# Mutating a nanobody against Salibacter arsenate reductase

A single tryptophan occurs in this sequence of arsenate reductase from Salibacter, and it sits at the site our nanobody is designed to meet, among hydrophobic helix residues and several glutamates. All structures and binding effects here are computed, and none is a laboratory measurement.

Target: MDRKTDNMSNSTTKQISLYLDPESNKGKQTLAYAQSEGLNIKAIDFTKTTLTPTQINRVLEGSGYEMRDLIDLSKLSEVKFPLEEASPQDWVKFLKANPCSLRFPIAFKDDKVVIVKTPMHLVDL

Starting nanobody: QVQLVESGGGLVQAEGSLRLSCLVSGDTFSFSRVGWYRQAPGKQREFVARILGNGRIEYADSVRGRFTISKDNSKKTLYLQMGSLQPEDTAVYYCRLSGWGSYWGQGTQVTVSS

In silico complex, binder last:
């Protein structure tokens, strides 16, 4: 009589959705760190899959950051953008046109979100 | 456009109380970071209290225990209940909304006499 043991457990740790630019140094370092720590991640290239307004709201809600703090401002030197007056719709349109302007990977796990300024920030999830 | 209008400032005796209000126009109030700052004559503007978009509240050490920040999302209004006021609390108090953008009110004067 062959019964599977009920004590066998697969890790069912909740998955981290990790938005990053895979060609960037921060993106590569964050992914390498997550793999070395054995984190359950789904990597999402934010240059191809733009963060939604809802996801951005979650980042801003819980952090000390404003939208302009998430942007590499040096990449705005050739683009006129009204930083002081931009609406949420203006920002979303900007990000769709300029996805590489985001400075940091961003990680989501359930209701938690973290801006990945260094790979070690993933442990706060 | 986002506009912030403070009210409730005035002259009060030491140990007295005041309640400041900030009415915010625009659709982003409920999920924005909202707070109070103050600027005394000849000094730089300093943080007083804030509510993050997720509801977490932070206070400056100098006001912890004496001031209470709150908001009413349905009225788009931010409040600051100020108690045990001292002359050192004399300043212009500014409302701030931040997140997608950064917006300031024009300020309301609070004067605490000894």
């Amino acid at each position: 009589m062959d019964r599977k043991t009920d004590n066998m457990s697969n890790s069912t740790t909740k998955q981290i959705s990790l938005y990053l630019d895979p060609e960037s140094n921060k993106g590569k370092q964050t992914l390498a760190y997550a793999q070395s720590e054995g984190l359950n991640i789904k990597a999402i290239d934010f240059t191809k899959t733009t963060l939604t307004p809802t996801q951005i709201n979650r980042v801003l809600e819980g952090s000390g950051y404003e939208m302009r703090d998430l942007i590499d401002l040096s990449k705005l030197s050739e683009v006129k953008f009204p930083l002081e007056e931009a609406s949420p719709q203006d920002w979303v349109k900007f990000l769709k046109a300029n996805p590489c302007s985001l400075r940091f990977p961003i990680a989501f796990k359930d209701d938690k979100v973290v801006i990945v300024k260094t790979p070690m920030h993933l442990v706060d999830l | 456009q986002v506009q912030l209008v403070e009210s409730g400032g005035g002259l009060v005796q030491a140990e007295g109380s005041l309640r400041l209000s900030c009415l915010v126009s625009g659709d982003t109030f409920s999920f924005s970071r909202v707070g109070w700052y103050r600027q005394a004559p000849g000094k730089q503007r300093e943080f007083v209290a804030r509510i993050l978009g997720n509801g977490r509240i932070e206070y400056a050490d100098s006001v912890r225990g004496r001031f209470t920040i709150s908001k009413d999302n349905s009225k788009k209004t931010l409040y600051l209940q100020m108690g045990s006021l001292q002359p050192e609390d004399t300043a212009v108090y500014y409302c701030r909304l931040s997140g997608w953008g950064s917006y300031w009110g024009q300020g309301t004067q609070v004067t605490v006499s000894s």

Numbering runs sequentially along each chain, without an antibody scheme. The target's tryptophan is Trp91, and the binder's Trp100, in CDR3, nestles against it. Each trial is compared with the template, the best design so far.

## Trial 1: arginine in place of Gly99

Gly99, in CDR3, forms a backbone-to-backbone hydrogen bond with the target's Met67. What happens with arginine here?

Prediction: binding is reduced. The variant has no reliable placement on the target. Despite a charge that complements nearby glutamates, arginine may crowd the closely approaching backbones.

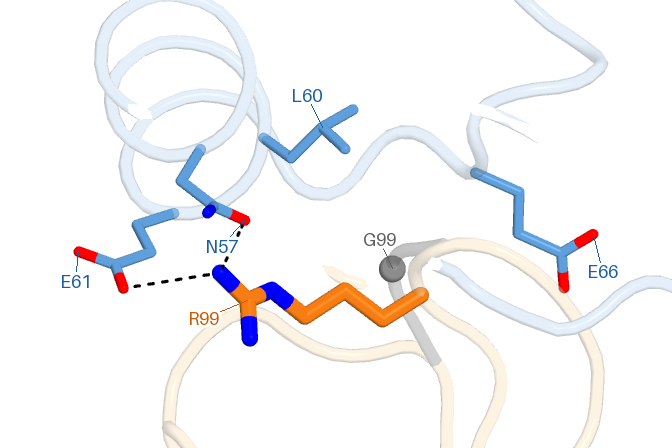
Arginine in place of Gly99 near Leu60, Glu61 and Glu66, with the old side chain gray, the new one orange and target residues blue. Each close-up shows one of several predicted models, with close polar atoms joined by dashes; the discussion ignores those that don't recur across predictions.

## Trial 2: arginine in place of Ser98

Ser98, also in CDR3, rests against the target's Glu66. How does arginine compare?

Prediction: the variant binds worse, and its position is uncertain. A salt bridge is conceivable, but there may be too little room for so long a side chain.

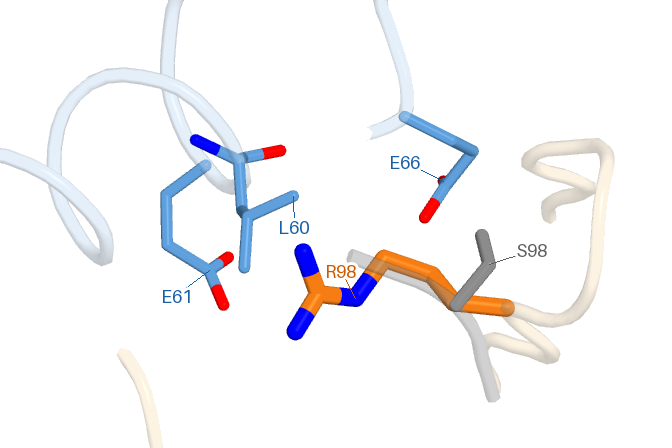
Arginine in place of Ser98, with target Leu60, Glu61 and Glu66.

## Trial 3: threonine in place of Arg96

CDR3's Arg96 makes a salt bridge with the target's Glu66. What does threonine do?

Prediction: computed binding goes down, and no dependable complex emerges. Short and neutral, threonine cannot reproduce the charge pairing.

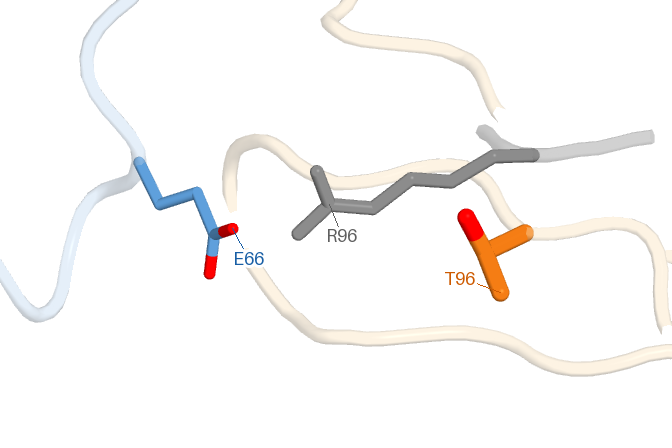
Threonine in place of Arg96, with target Glu66.

## Trial 4: isoleucine in place of Leu52

Leu52, in CDR2, only grazes the target's Glu61. Does its isomer behave differently?

Prediction: binding is essentially unchanged. Ile52 leans more fully on Glu61, but hydrophobic contact with a charged residue probably offers little. Leucine stays.

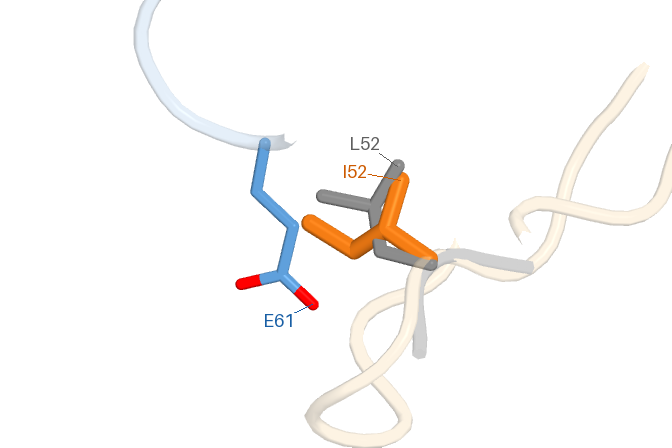
Isoleucine in place of Leu52 beside target Glu61, with the old binder laid onto the new pose.

## Trial 5: tyrosine in place of Gly101

Gly101, in CDR3, has no consistent target contact. What follows from adding tyrosine?

Prediction: a loss, with the binder's placement unresolved. The contacts do not explain it, though glycine may allow a bend that the loop needs.

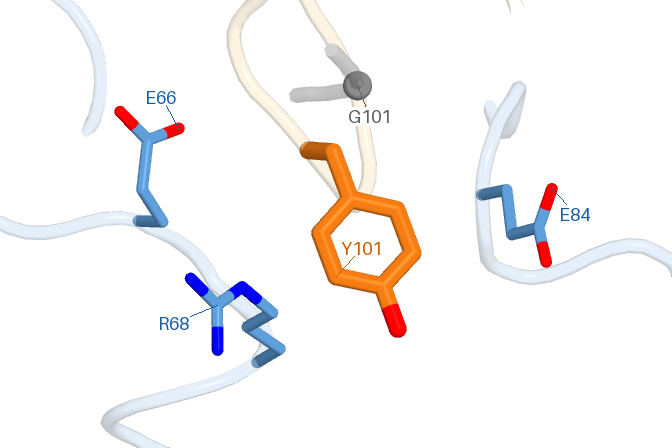
Tyrosine in place of Gly101, with target Glu66, Arg68 and Glu84.

## Trial 6: glutamine in place of Gly99

How does neutral glutamine fare where Gly99 bonds to the backbone of the target's Met67?

Prediction: this is a poorer binder, with no trustworthy pose. Since arginine also sets the design back, size or backbone flexibility is a likelier cause than charge.

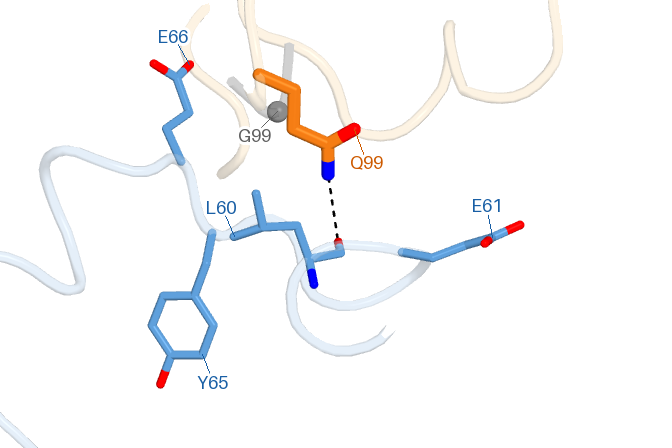
Glutamine in place of Gly99, with target Leu60, Glu61, Tyr65 and Glu66.

## Trial 7: phenylalanine in place of Thr28, lysine in place of Gly99, valine in place of Trp100

Thr28, in CDR1, brushes the target's Pro88, and Gly99 bonds to Met67. Trp100 lies against the target's Pro53, Ile56, Asn57, Leu60, Met67, Pro88 and Trp91, hydrogen bonding to Asn57 and, through its backbone, to Trp91. What if all three change?

Prediction: binding is reduced, and the complex is poorly defined. Valine probably cannot fill the space a tryptophan ring occupies, but any of the mutations could contribute.

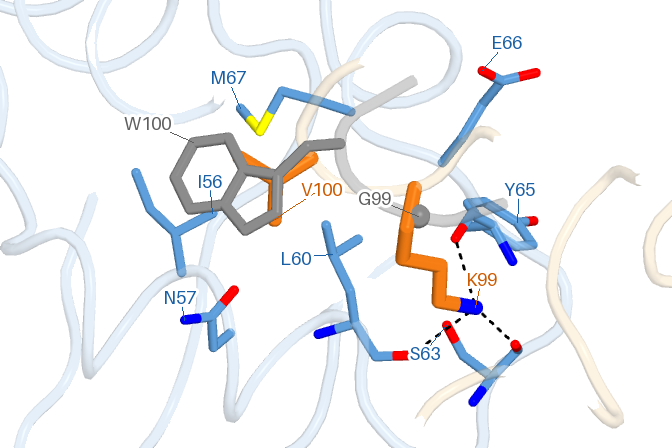
Valine in place of Trp100 and lysine in place of Gly99, with target Ile56, Asn57, Leu60 and Met67.

## Trial 8: isoleucine in place of Phe31

Phe31, in CDR1, lies against the target's Asn57 and Glu61. How does isoleucine compare with the ring?

Prediction: computed binding goes down, without a convincing pose. Isoleucine branches right beside the backbone, a shape that may fit this loop poorly.

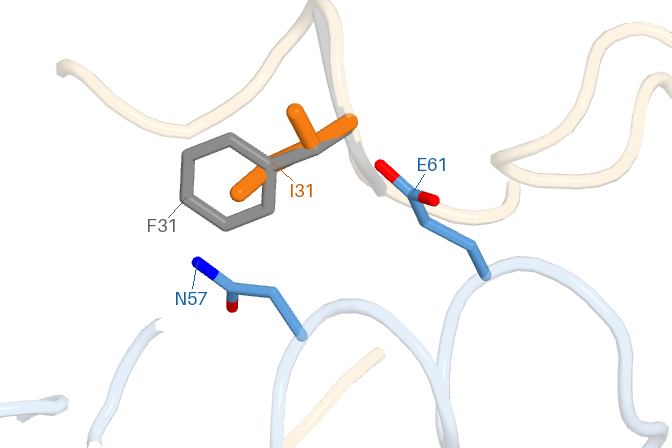
Isoleucine in place of Phe31 near target Asn57 and Glu61, with the variant laid onto the earlier pose.

## Trial 9: tyrosine in place of Gly99, glutamate in place of Gly101, arginine in place of Ser102

In CDR3, Gly99 bonds to the target's Met67, Gly101 has no regular partner, and Ser102 skims the target's Glu66. What comes of enlarging them together?

Prediction: the variant binds worse and finds no settled position. That fits the earlier glycine replacements, although no single mutation can be blamed.

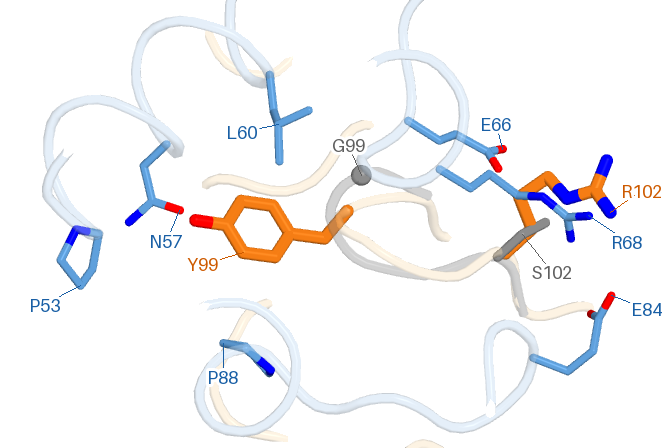
Tyrosine in place of Gly99 and arginine in place of Ser102 near target Leu60, Glu66 and Arg68, with the variant laid onto the earlier pose.

## Trial 10: aspartate in place of Phe31, asparagine in place of Arg56, threonine in place of Ser102

Phe31 meets the target's Asn57 and Glu61, CDR2's Arg56 has no lasting contact, and Ser102 lightly touches the target's Glu66. What is their combined effect?

Prediction: a loss, with the docking left in doubt. Adding an acid and removing a base may be unfavorable near the target's glutamates, but the effects cannot be separated.

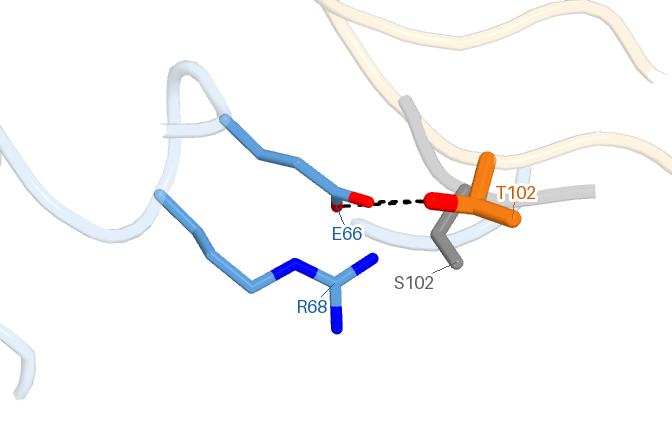
Threonine in place of Ser102, with target Glu66 and Arg68.

## Trial 11: tyrosine in place of Arg96

What happens when tyrosine takes the position from which Arg96 pairs with the target's Glu66?

Prediction: binding is reduced, and no clear pose results. Neither small threonine nor large tyrosine stands in for arginine, suggesting that the positive charge matters.

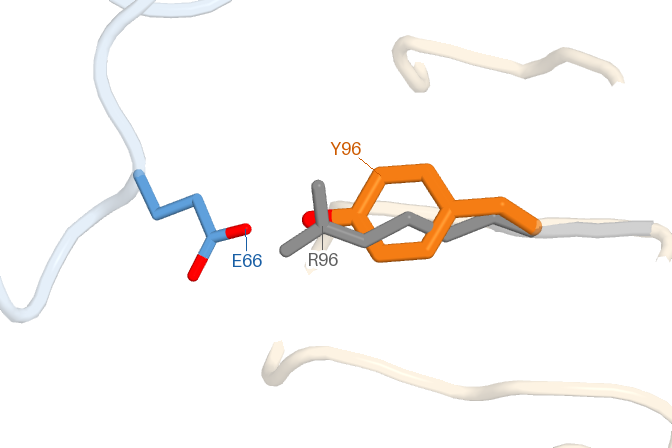
Tyrosine in place of Arg96 near target Glu66, with the variant laid onto the earlier pose.

## Trial 12: leucine in place of Phe31

How does leucine fare where Phe31 meets the target's Asn57 and Glu61?

Prediction: binding is improved, and this becomes the template. Leu31 settles against the target's Pro88 instead. The binder's Arg33 gains a hydrogen bond to Leu60's backbone and a salt bridge with Glu61, while the binder's Gly53 bonds to Glu61 through its backbone. Leucine branches farther out than isoleucine, which may let it reach the proline and leave Glu61 to polar partners.

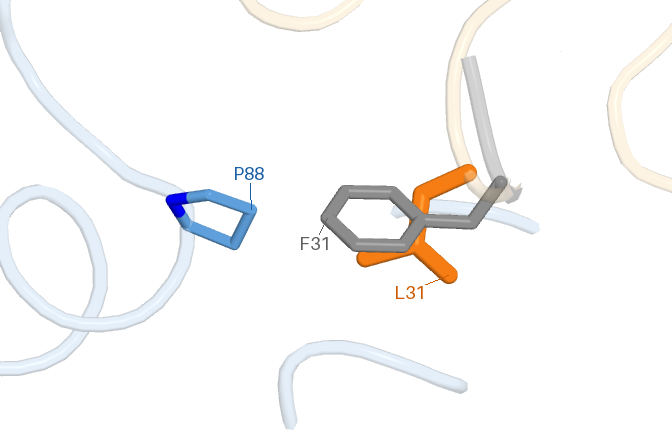
Leucine in place of Phe31 beside target Pro88, with the old binder laid onto the new pose.

## Trial 13: histidine in place of Asn54

CDR2's Asn54 originally shared a backbone hydrogen bond with the target's Glu61, but has no persistent contact in this template. What does histidine do?

Prediction: a large loss, with no credible placement. The contacts offer no explanation.

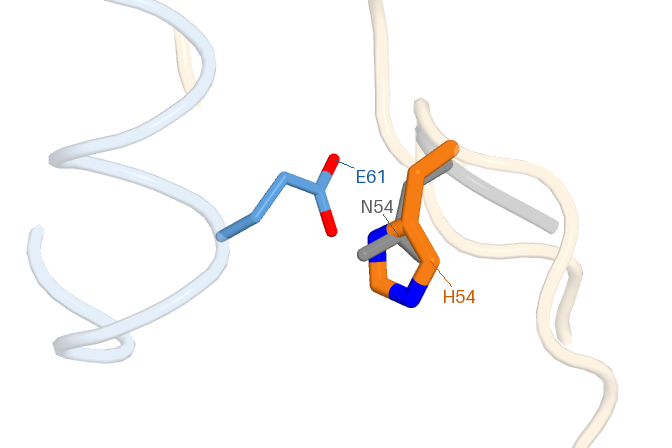
Histidine in place of Asn54, with target Glu61.

## Trial 14: phenylalanine in place of Tyr103

Tyr103, in CDR3, hydrogen bonds to the backbone of the target's Glu84. What does removing its hydroxyl do?

Prediction: the variant is a poorer binder. Phe103 lies against Glu84 and Glu85, which apparently does not make up for the missing bond in this template.

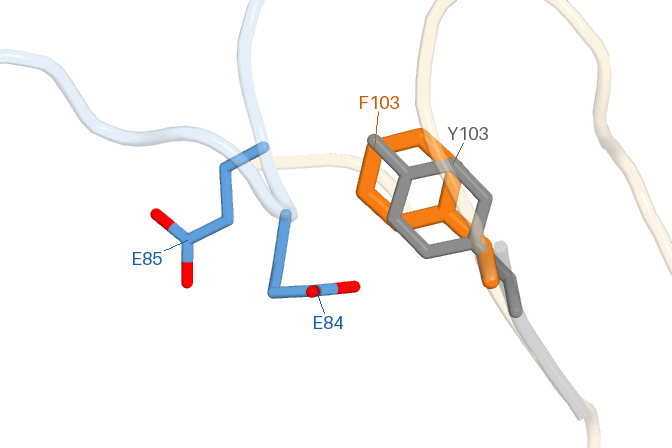
Phenylalanine in place of Tyr103, with target Glu84 and Glu85.

## Trial 15: glycine in place of Thr28

Thr28 makes only glancing contact with the target's Pro88. What if it has no side chain?

Prediction: a large gain, and the mutation joins Leu31 in the template. Gly28 still just brushes Pro88, but the binder's Asp27 now hydrogen bonds to the target's Ser87 and the backbone of Gln89, and framework Val2 meets Ser87. Trp100 loses its packing against Asn57, and Tyr103 its bond to Glu84. Glycine's flexibility probably lets CDR1 bring Asp27 into position.

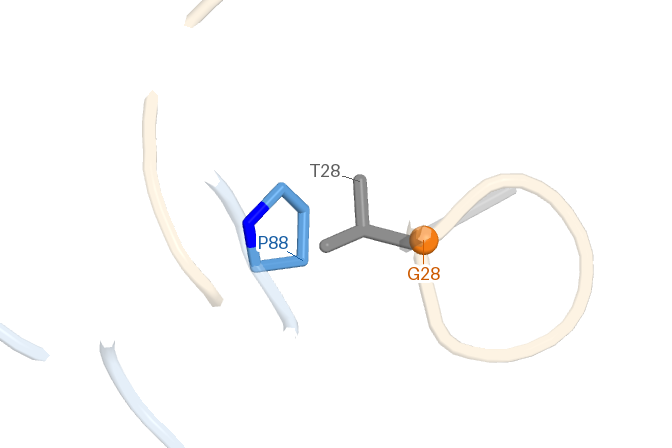
Glycine in place of Thr28 beside target Pro88, with the old binder laid onto the new pose.

## Trial 16: lysine in place of Gly28, asparagine in place of Ser98, valine in place of Gly101

All three touch the target lightly: Gly28 at Pro88, Ser98 at Glu66, and Gly101 at Glu66 and Trp91. How do larger residues fare?

Prediction: computed binding goes down sharply, and the pose is unreliable. Crowding or stiffening of both loops is plausible, though the individual effects are unknown.

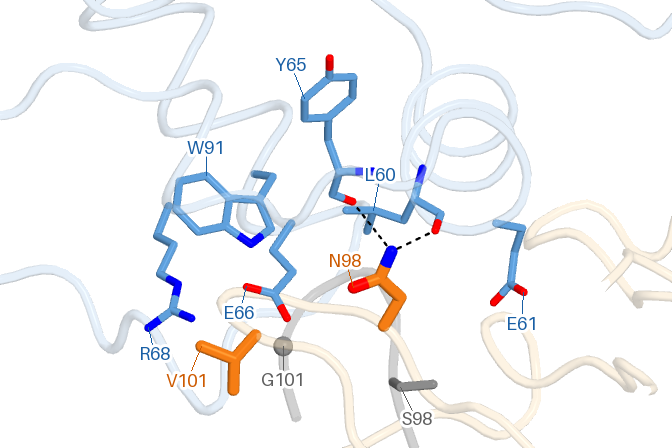
Asparagine in place of Ser98 and valine in place of Gly101, with target Glu66, Arg68 and Trp91.

## Trial 17: alanine in place of Ser32, histidine in place of Asn54, phenylalanine in place of Tyr103

CDR1's Ser32 grazes the target's Pro88, and Asn54 has no stable partner. Tyr103 now rests on the target's Pro88 and bonds to Ala86's backbone. What do these mutations do together?

Prediction: the variant binds better, and all three are kept. Ala32 still skims Pro88, His54 lies against Glu61, and Phe103 meets Glu85. The last two mutations each reduced predicted binding alone, before Gly28 arrived. That altered setting, Ala32 or the combination could account for the reversal.

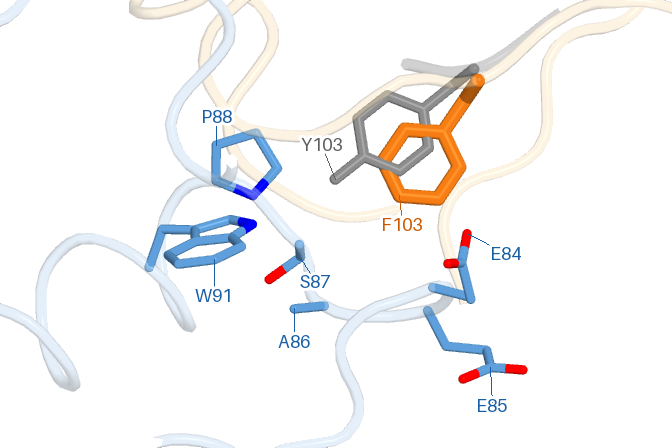
Phenylalanine in place of Tyr103, with target Glu84, Glu85, Ala86 and Pro88.

## What this target wants from a binder

The best design carries Gly28, Leu31, Ala32, His54 and Phe103. It is predicted to bind far better than the start, with a confidently modelled interface.

Final nanobody: QVQLVESGGGLVQAEGSLRLSCLVSGDGFSLARVGWYRQAPGKQREFVARILGHGRIEYADSVRGRFTISKDNSKKTLYLQMGSLQPEDTAVYYCRLSGWGSFWGQGTQVTVSS

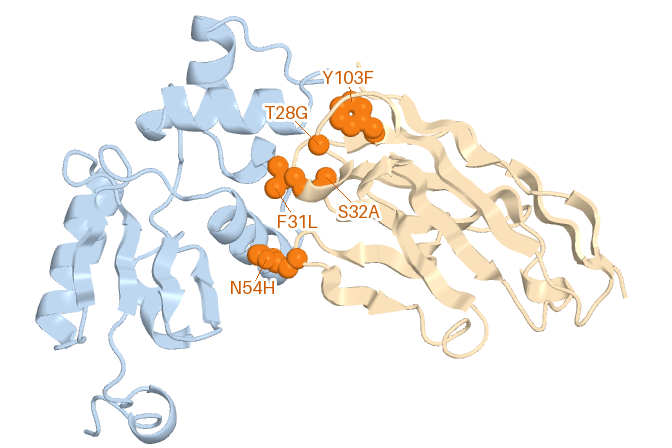
The final complex, with the target pale blue, the binder pale orange and side chains that differ from the start as orange spheres.

The predictions favor a large aromatic at binder position 100, where tryptophan sits among the target's hydrophobic residues and hydrogen bonds to Asn57, although it is never replaced alone. They also favor positive charge facing the target's Glu66, which pairs with both Arg96 and Arg33 in the final design. Glycine at binder position 99 appears to let the backbone bond to the target's Glu66 and Met67.

In CDR1, the favored residues are leucine at 31 and glycine at 28, with Asp27 bonding to the target's Ser87 and Gln89. Ala32, His54 and Phe103 are supported only as a set on that background.

The predictions argue against enlarging the binder's Ser98, Gly99 or Gly101, removing the charge at 96, or putting isoleucine at 31. Even beside this acidic surface, an added arginine seems to need room as well as a partner.